# Mutations in a minibinder against a Bacillales DUF3219 protein

The target was a DUF3219 family protein from Bacillales, and the sequence used may represent one domain of it. Its binding site comprised a helical stretch, a neighboring strand and adjoining loops, with many tyrosines among them. No design was made or assayed, so all structures and outcomes here are computed predictions.

Target sequence: MAKQVILNGNRIDVYNYKEETVAEKGEQAIHLSFDFKVSHQEYHDITTLLYDLYFDVSVPEDALEFRGMIDKYYTSLTNLYEEDAVGEFHLELKETDGEED

Starting binder sequence: QLPVRVVRGVDENGDPYYSVSPEPGKEKQFAIALRFLLLLQDNRILRDLEIIVVEDENGDYTVTIEEGDDEFTYDADDAEEAVDRYLEDRRQ

The two are predicted to dock like this:
Amino acid sequence: MAKQVILNGNRIDVYNYKEETVAEKGEQAIHLSFDFKVSHQEYHDITTLLYDLYFDVSVPEDALEFRGMIDKYYTSLTNLYEEDAVGEFHLELKETDGEED
Amino acid sequence: QLPVRVVRGVDENGDPYYSVSPEPGKEKQFAIALRFLLLLQDNRILRDLEIIVVEDENGDYTVTIEEGDDEFTYDADDAEEAVDRYLEDRRQ
């Protein structure tokens, strides 16, 4: 069964999901790593969502909620013009207090 | 002076990819670079491009798009404006 990550209320079915807590200056911070696929029709919605860079993150299956920011963006897509294209995305998110800028 | 660069590479299977990560102290350059990349993806423009974001000596940001032998440079205080100018120049 695919795992779900919700970003600002937008549900993403993910795979290769990894959740860990990392030490950051004496505090524990959540770090997520996951992959997902995006169809041609979903591409605009996904790029628009990710443009915010910061999210209210929810992982319902783990009862996990936190404020996160993109810590790595990776995309493996060679032809976005074709209607049957599927983009493969990898995101890493890091817990943040949301005020670092 | 050191730039933030969207890295273009080839994975284990020979498939091209784009990747960008923040570096300590360069969070604004990262945000500009990532937003520029996302806007290009939304416009279906992802090929042999390099995106390079630099903070100049005045604290202003510049984005450079390298496309083969061509180079396009814009003020990058607003990624959407920079992309719009790039798309306009590209039509030439």
């Amino acid at each position: 069964m695919a795992k779900q990550v919700i970003l600002n209320g937008n549900r993403i079915d993910v795979y290769n999901y990894k959740e860990e807590t990392v030490a950051e200056k004496g505090e524990q911070a959540i770090h997520l790593s996951f992959d997902f696929k995006v169809s041609h029709q979903e591409y605009h919605d996904i790029t628009t969502l990710l443009y915010d860079l910061y999210f209210d993150v929810s992982v319902p299956e783990d009862a996990l909620e936190f404020r996160g920011m993109i810590d790595k963006y990776y995309t493996s897509l060679t032809n976005l013009y074709e209607e049957d294209a599927v983009g493969e995305f990898h995101l890493e998110l890091k817990e943040t207090d949301g005020e670092e800028d | 002076q050191l730039p933030v660069r969207v890295v273009r590479g080839v994975d284990e299977n020979g498939d091209p990819y784009y990747s960008v990560s923040p570096e300590p102290g360069k969070e604004k350059q990262f945000a500009i670079a990532l937003r520029f990349l996302l806007l290009l993806q939304d416009n279906r423009i992802l090929r042999d491009l390099e995106i390079i974001v630099v903070e100049d000596e005045n604290g202003d940001y510049t984005v450079t798009i390298e496309e083969g032998d061509d180079e396009f440079t814009y003020d990058a205080d607003d990624a959407e404006e920079a992309v719009d100018r790039y798309l306009e120049d590209r039509r030439q």

The 92-residue binder laid its second strand alongside the target's strand at Tyr73 and Thr75. Its first helix lay across the target's Thr47, Leu50, Tyr51, Leu53, Ile70 and Tyr73, and the following loop reached the target's Leu80. Each variant carried mutations in the binder and was compared with the running best, initially the starting design.

## R35L/R44W

Binder Arg35 packed against target Tyr51 and Leu53 and hydrogen-bonded to the Tyr51 backbone. Binder Arg44 lay against target Tyr43 and Leu80 and bonded to the His40 and Leu80 backbones. With both replaced, the variant ranked lower. Leu35 kept only the Tyr51 packing, while Trp44 rested on target Leu80 and Tyr81. The lost hydrogen bonds probably mattered, though the cost could not be divided between the mutations.

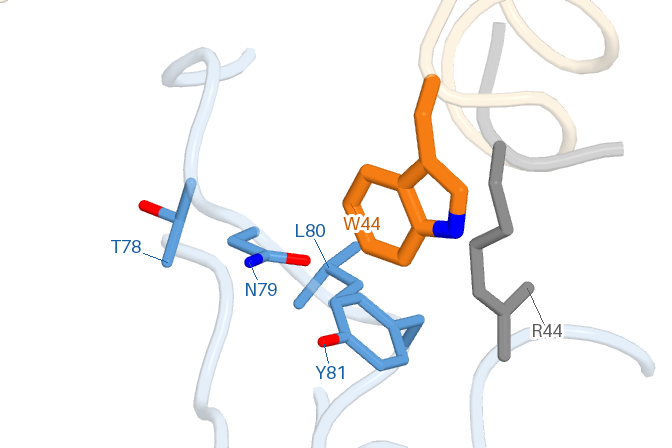
R44W near target Leu80 and Tyr81, with the old binder laid onto the new pose, the old side chain gray, the new one orange and target residues blue. Only one of the repeated predictions is pictured each time, with dashes for its possible hydrogen bonds; some don't hold up in repeat predictions, and the text doesn't count them.

## L38A

Binder Leu38 sat in the first helix among target Thr47, Leu50, Tyr51 and Tyr73. Shortening it to alanine made predicted binding much weaker. No reliable pose emerged, plausibly because a methyl group left this largely nonpolar pocket unfilled.

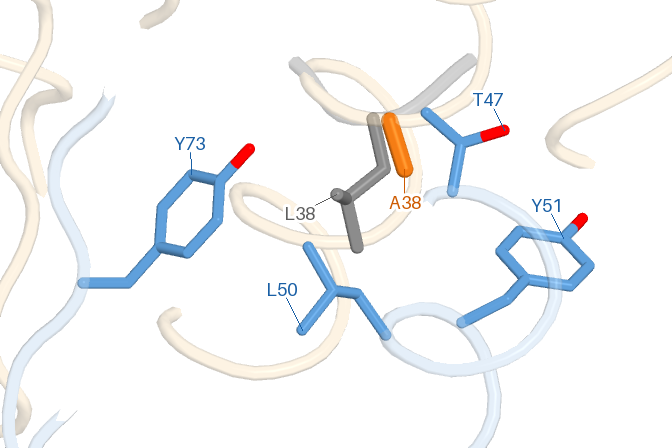
L38A with target Thr47, Leu50, Tyr51 and Tyr73.

## L38Y

The same leucine, nestled between the target's helix and strand, was next exchanged for tyrosine. This variant ranked far lower, and its placement was also uncertain. Together with the alanine result, that suggested a pocket of limited size, suited to a medium aliphatic side chain.

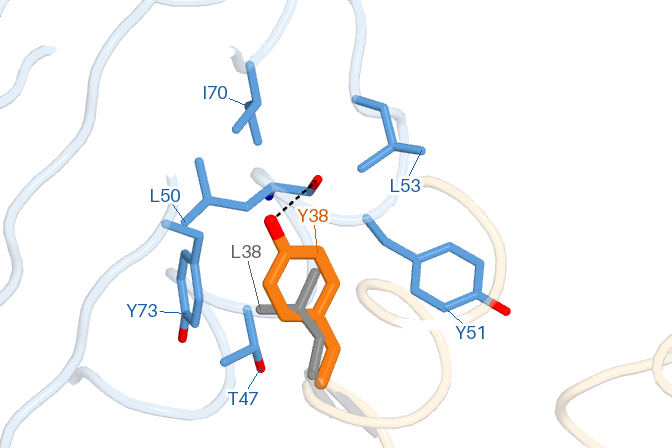
L38Y with target Thr47, Leu50, Tyr51, Leu53, Ile70 and Tyr73.

## Y17S/D60N

Binder Tyr17, on the pairing strand, rested against target Tyr74, while binder Asp60 had no lasting target contact. Predicted binding was stronger, and the pair became part of the running best. Ser17 touched target Tyr74 and Ser76. Binder Asp11 gained a hydrogen bond to that serine and binder Ser19 met Tyr74, although binder Arg44 lost its bond to target Leu80. A smaller residue may have let the strands settle together, but Asn60, still away from the target, could also have contributed.

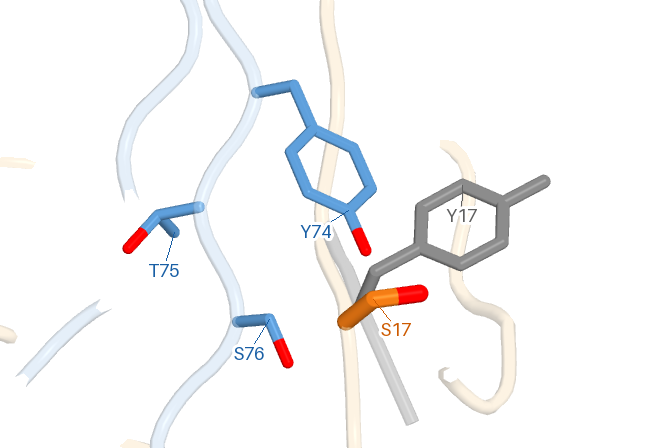
Y17S beside target Tyr74, Thr75 and Ser76.

## L34E

Binder Leu34, a helical turn from Leu38, packed against target Leu53, Ile70 and Tyr73. Glutamate here was predicted to be very harmful. The complex could not be modelled with confidence, most likely because burying a charge in this hydrophobic patch was costly.

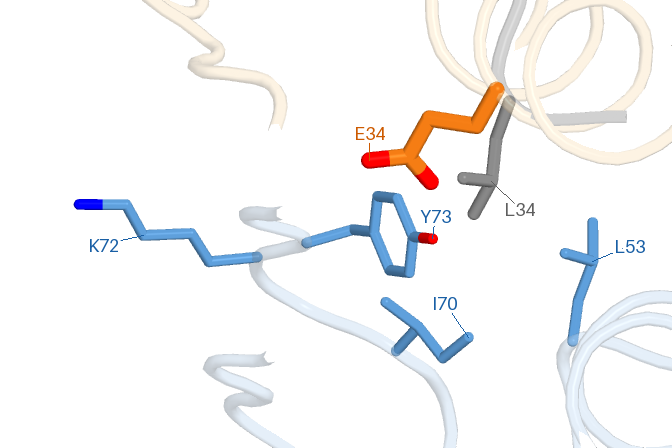
L34E, laid onto the earlier design's pose, with target Leu53, Ile70, Lys72 and Tyr73.

## P22M

Binder Pro22, just beyond the pairing strand, touched target Asp71. The methionine variant ranked higher and was carried forward. Met22 packed against target Met69 and Asp71 and formed a backbone-to-backbone hydrogen bond with Asp71, which binder Phe30 now also touched. Proline lacks a backbone NH, so replacing it probably extended the strand pairing while adding nonpolar contact.

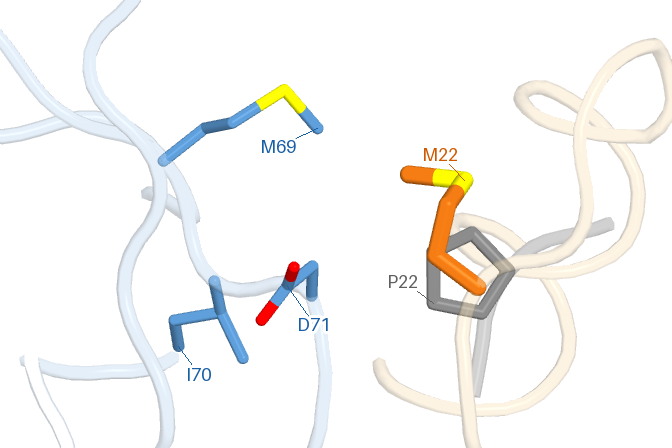
P22M alongside target Met69, Ile70 and Asp71.

## K28R

Binder Lys28, in the first helix, made no consistent contact with the target. Arginine left predicted binding about the same and was not adopted. It kept the positive charge and likewise stayed clear of the interface.

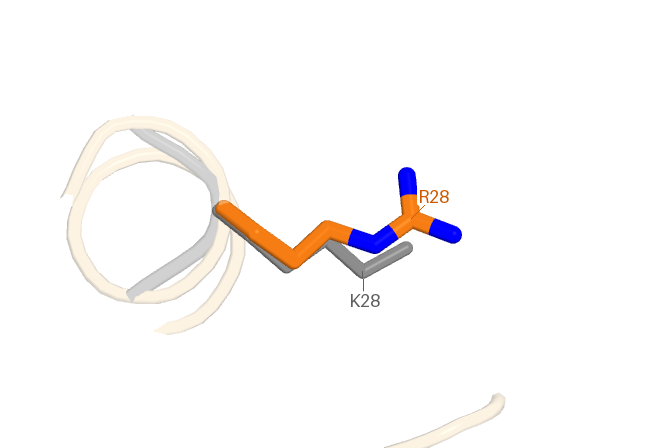
K28R, with no target residue near enough to be drawn.

## A76V/E80P

Binder Ala76 lay in a loop off the interface, and binder Glu80, in the second helix, only grazed target Tyr51. The pair was predicted to be helpful and joined the running best. Val76 stayed off the target and Pro80 still just brushed Tyr51, while binder Arg44 picked up packing against target Tyr43. These contacts did little to explain the gain, and neither mutation was tried alone.

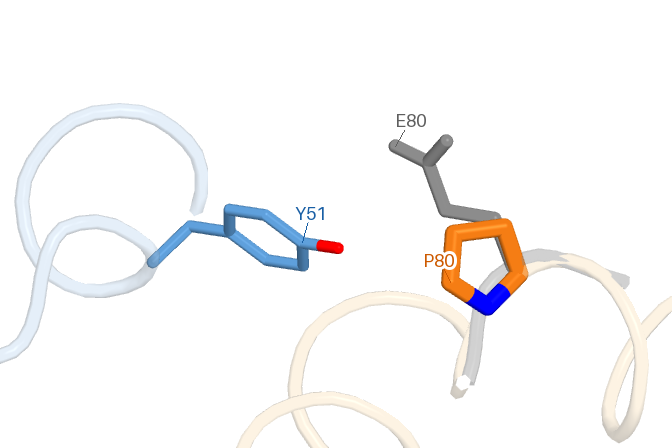
E80P near target Tyr51.

## R35K

Binder Arg35 still lay on target Tyr51 and Leu53 and bonded to the Tyr51 backbone. With lysine in its place, predicted binding was weaker. Lys35 preserved the charge and both packing contacts but lacked the hydrogen bond, which suggested that the reach and geometry of arginine's guanidinium group mattered.

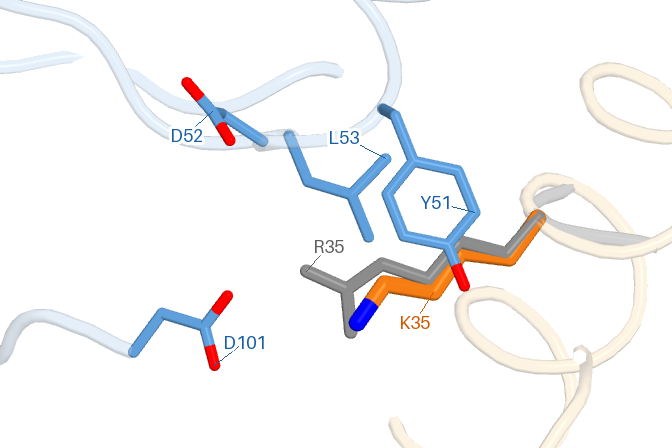
R35K with target Tyr51, Asp52, Leu53 and Asp101.

## R35V/D42N

This variant changed binder Arg35, the partner of the target's Tyr51 backbone, along with binder Asp42, which hydrogen-bonded to target His44 and Thr47. It ranked far lower. Val35 touched only target Leu53, Asn42 kept only the His44 bond, and binder Arg44 lost its hold on target His40 and Tyr43. Polar anchoring seemed to have eroded along the helix, though Asn42's share was unknown.

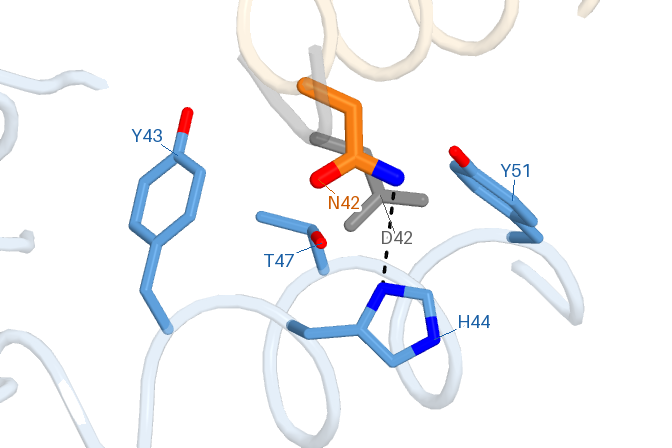
D42N with target Tyr43, His44, Thr47 and Tyr51.

## D15S

Binder Asp15, on the pairing strand, both touched and hydrogen-bonded to target Thr78. Serine was predicted to be harmless but no better, so aspartate stayed. Ser15 retained the hydrogen bond, implying that a small polar group sufficed without the charge.

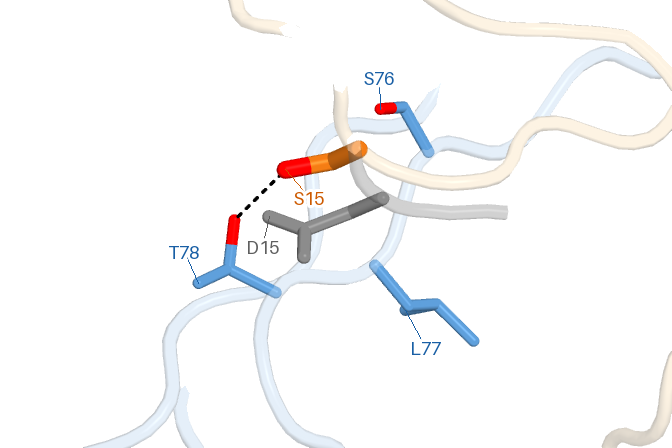
D15S beside target Ser76, Leu77 and Thr78.

## A31V/Q41L

Binder Ala31 was in marginal contact with target Leu53, and binder Gln41 hydrogen-bonded to target Tyr43, Tyr73 and Thr75. Making both more hydrophobic lowered the ranking. Val31 packed on Leu53, and Leu41 met target Tyr43, Thr47, Leu77 and Phe89, but the glutamine's bonds vanished, as did binder Asp42's bond to Thr47. The added packing probably failed to repay leaving those hydroxyls without their partners, although Val31 may have played a part.

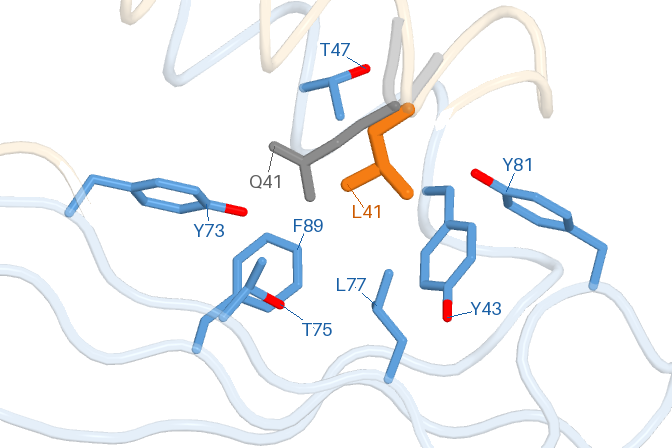
Q41L among target Tyr43, Thr47, Tyr73, Thr75, Leu77 and Phe89.

## S17Y/L39I

Binder Ser17, against target Tyr74 and Ser76, reverted to tyrosine, while binder Leu39, against target Tyr51, became isoleucine. The combination was predicted to be harmful. Ile39 still met Tyr51, but Tyr17 touched only Tyr74. Binder Asp11 lost its packing on target Ser76, and binder Asp15 came away from target Thr78. This fitted the earlier hint that a small residue suited position 17, without excluding a cost from isoleucine.

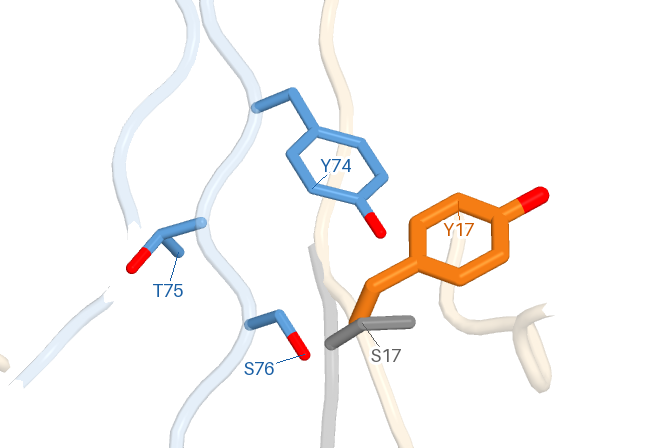
S17Y beside target Tyr74, Thr75 and Ser76.

## R35L

Here leucine alone replaced binder Arg35, which spanned target Tyr51 and Leu53. Predicted binding was much weaker. Leu35 touched only Tyr51, without the backbone bond, and more distant bonds from binder Asp15 to target Thr78 and binder Arg44 to target His40 disappeared too. The arginine may therefore have steadied the whole pose. Its earlier pairing with R44W had cost less, but on a different background, so that did not establish a rescue by tryptophan.

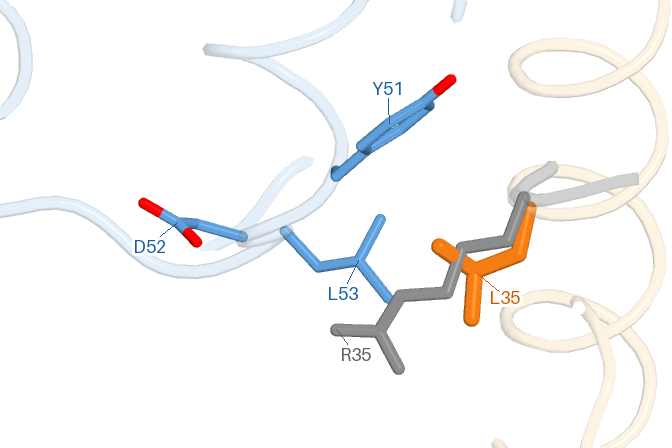
R35L with target Tyr51, Asp52 and Leu53.

## F30W/R35P

Binder Phe30 packed against target Ile70 and Asp71, and binder Arg35 held the target's Tyr51 backbone. The double mutant ranked far lower and yielded no trustworthy pose. Proline removed the arginine's bonding group and probably distorted the helix, so little could be concluded about Trp30.

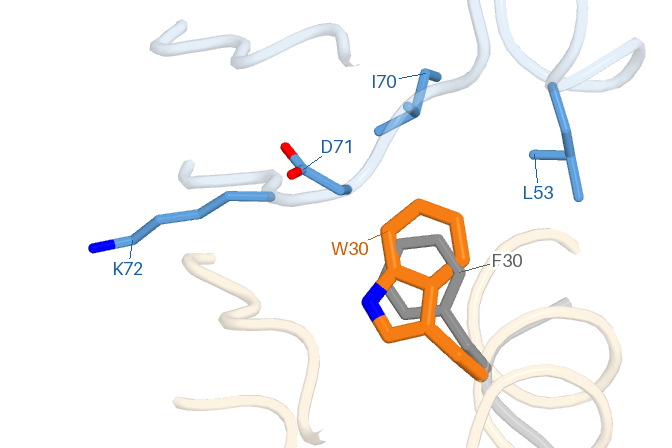
F30W, laid onto the earlier design's pose, with target Leu53, Ile70, Asp71 and Lys72.

## S19A

Binder Ser19, on the pairing strand, leaned against target Tyr74. The ranking was essentially unchanged with alanine, which was not retained. Ala19 made the same contact, so the hydroxyl appeared dispensable.

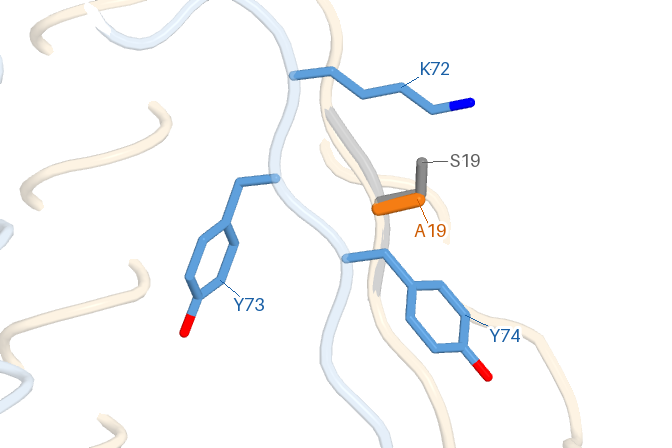
S19A beside target Lys72, Tyr73 and Tyr74.

## L34R/R44G

Binder Leu34 covered target Leu53, Ile70 and Tyr73. Binder Arg44 packed on target Tyr43 and Leu80 and hydrogen-bonded to His40 and Tyr81. Replacing both was predicted to be severely harmful. Arg34 found the target's Leu50 and Asp52 backbones but lost Leu53, while Gly44 scarcely reached Leu80. A charge in the hydrophobic patch, as with L34E, and the stripped loop side chain were both plausible causes.

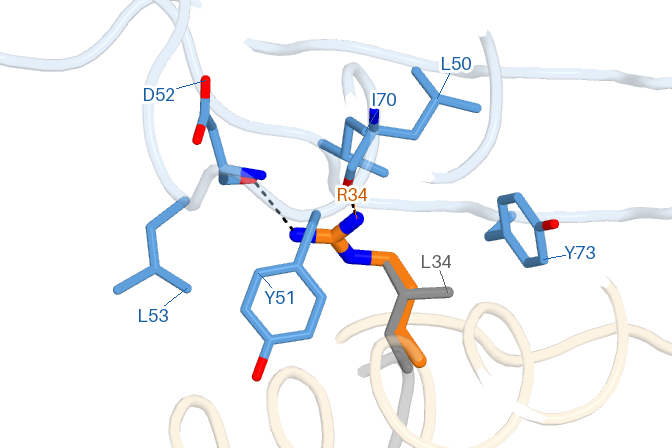
L34R with target Leu50, Asp52, Leu53, Ile70 and Tyr73.

## L46I

Binder Leu46, in the loop after the first helix, lay against target Leu77 and Leu80. Isoleucine ranked about level, and leucine remained. Ile46 kept both contacts, suggesting that this patch accepted either branching pattern.

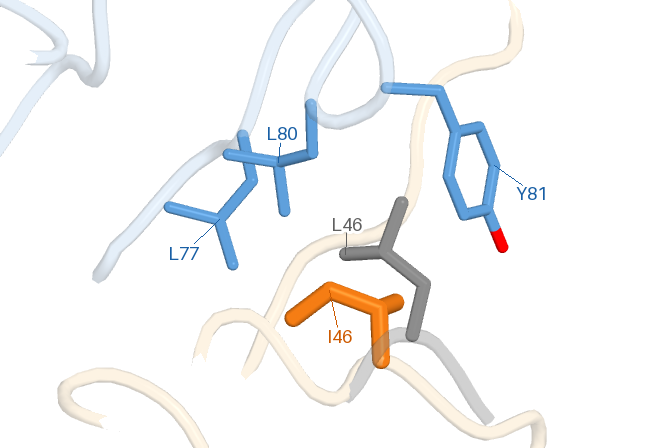
L46I with target Leu77, Leu80 and Tyr81.

## Y18H

Binder Tyr18 paired backbone to backbone with target Thr75 and also packed against it. Histidine weakened predicted binding and was not kept. His18 maintained the backbone bond but lost the packing, perhaps because its smaller, more polar ring covered the threonine less well.

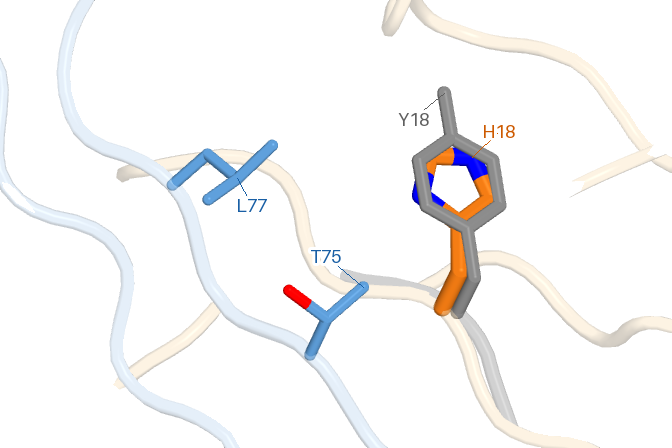
Y18H near target Thr75 and Leu77.

## The best design

The overall best carried Y17S/P22M/D60N/A76V/E80P. It ranked far higher than the starting design, and its interface was predicted with confidence.

Final binder sequence: QLPVRVVRGVDENGDPSYSVSMEPGKEKQFAIALRFLLLLQDNRILRDLEIIVVEDENGNYTVTIEEGDDEFTYDVDDAPEAVDRYLEDRRQ

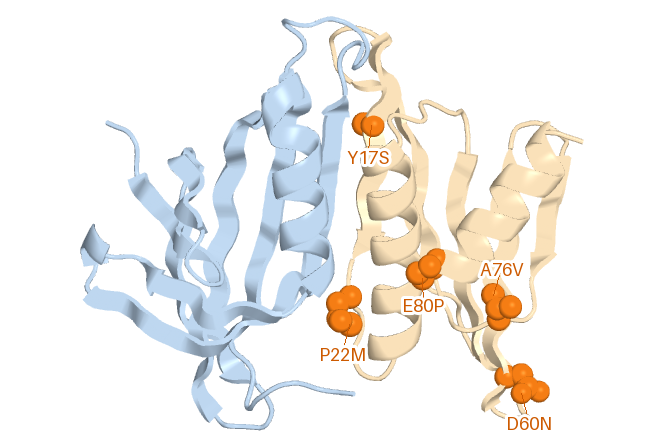
The final complex, with the target pale blue, the binder pale orange and side chains differing from the start as orange spheres.

## What the predictions favored for this target

The predictions favored medium aliphatic side chains at the center of the binder's helix: Leu34 against target Leu53, Ile70 and Tyr73, and Leu38 among target Thr47, Leu50, Tyr51 and Tyr73. Charge at position 34, and a much smaller or larger residue at 38, were changes to avoid.

Around that core they favored specific hydrogen bonds. Binder Arg35 held the target's Tyr51 backbone, and even lysine fell short. Binder Gln41, Asp42 and Arg44, bonding around the target's His40 to Thr47 stretch, also looked worth preserving, although each was changed only in combination.

Along the target's strand from Asp71 to Leu77, the models favored extended backbone pairing, with methionine over proline at binder position 22, tyrosine over histidine at 18 and probably a small residue at 17. Binder positions 15, 19, 28 and 46 tolerated the modest changes tried, leaving room for adjustment around the hydrophobic core and its polar anchors.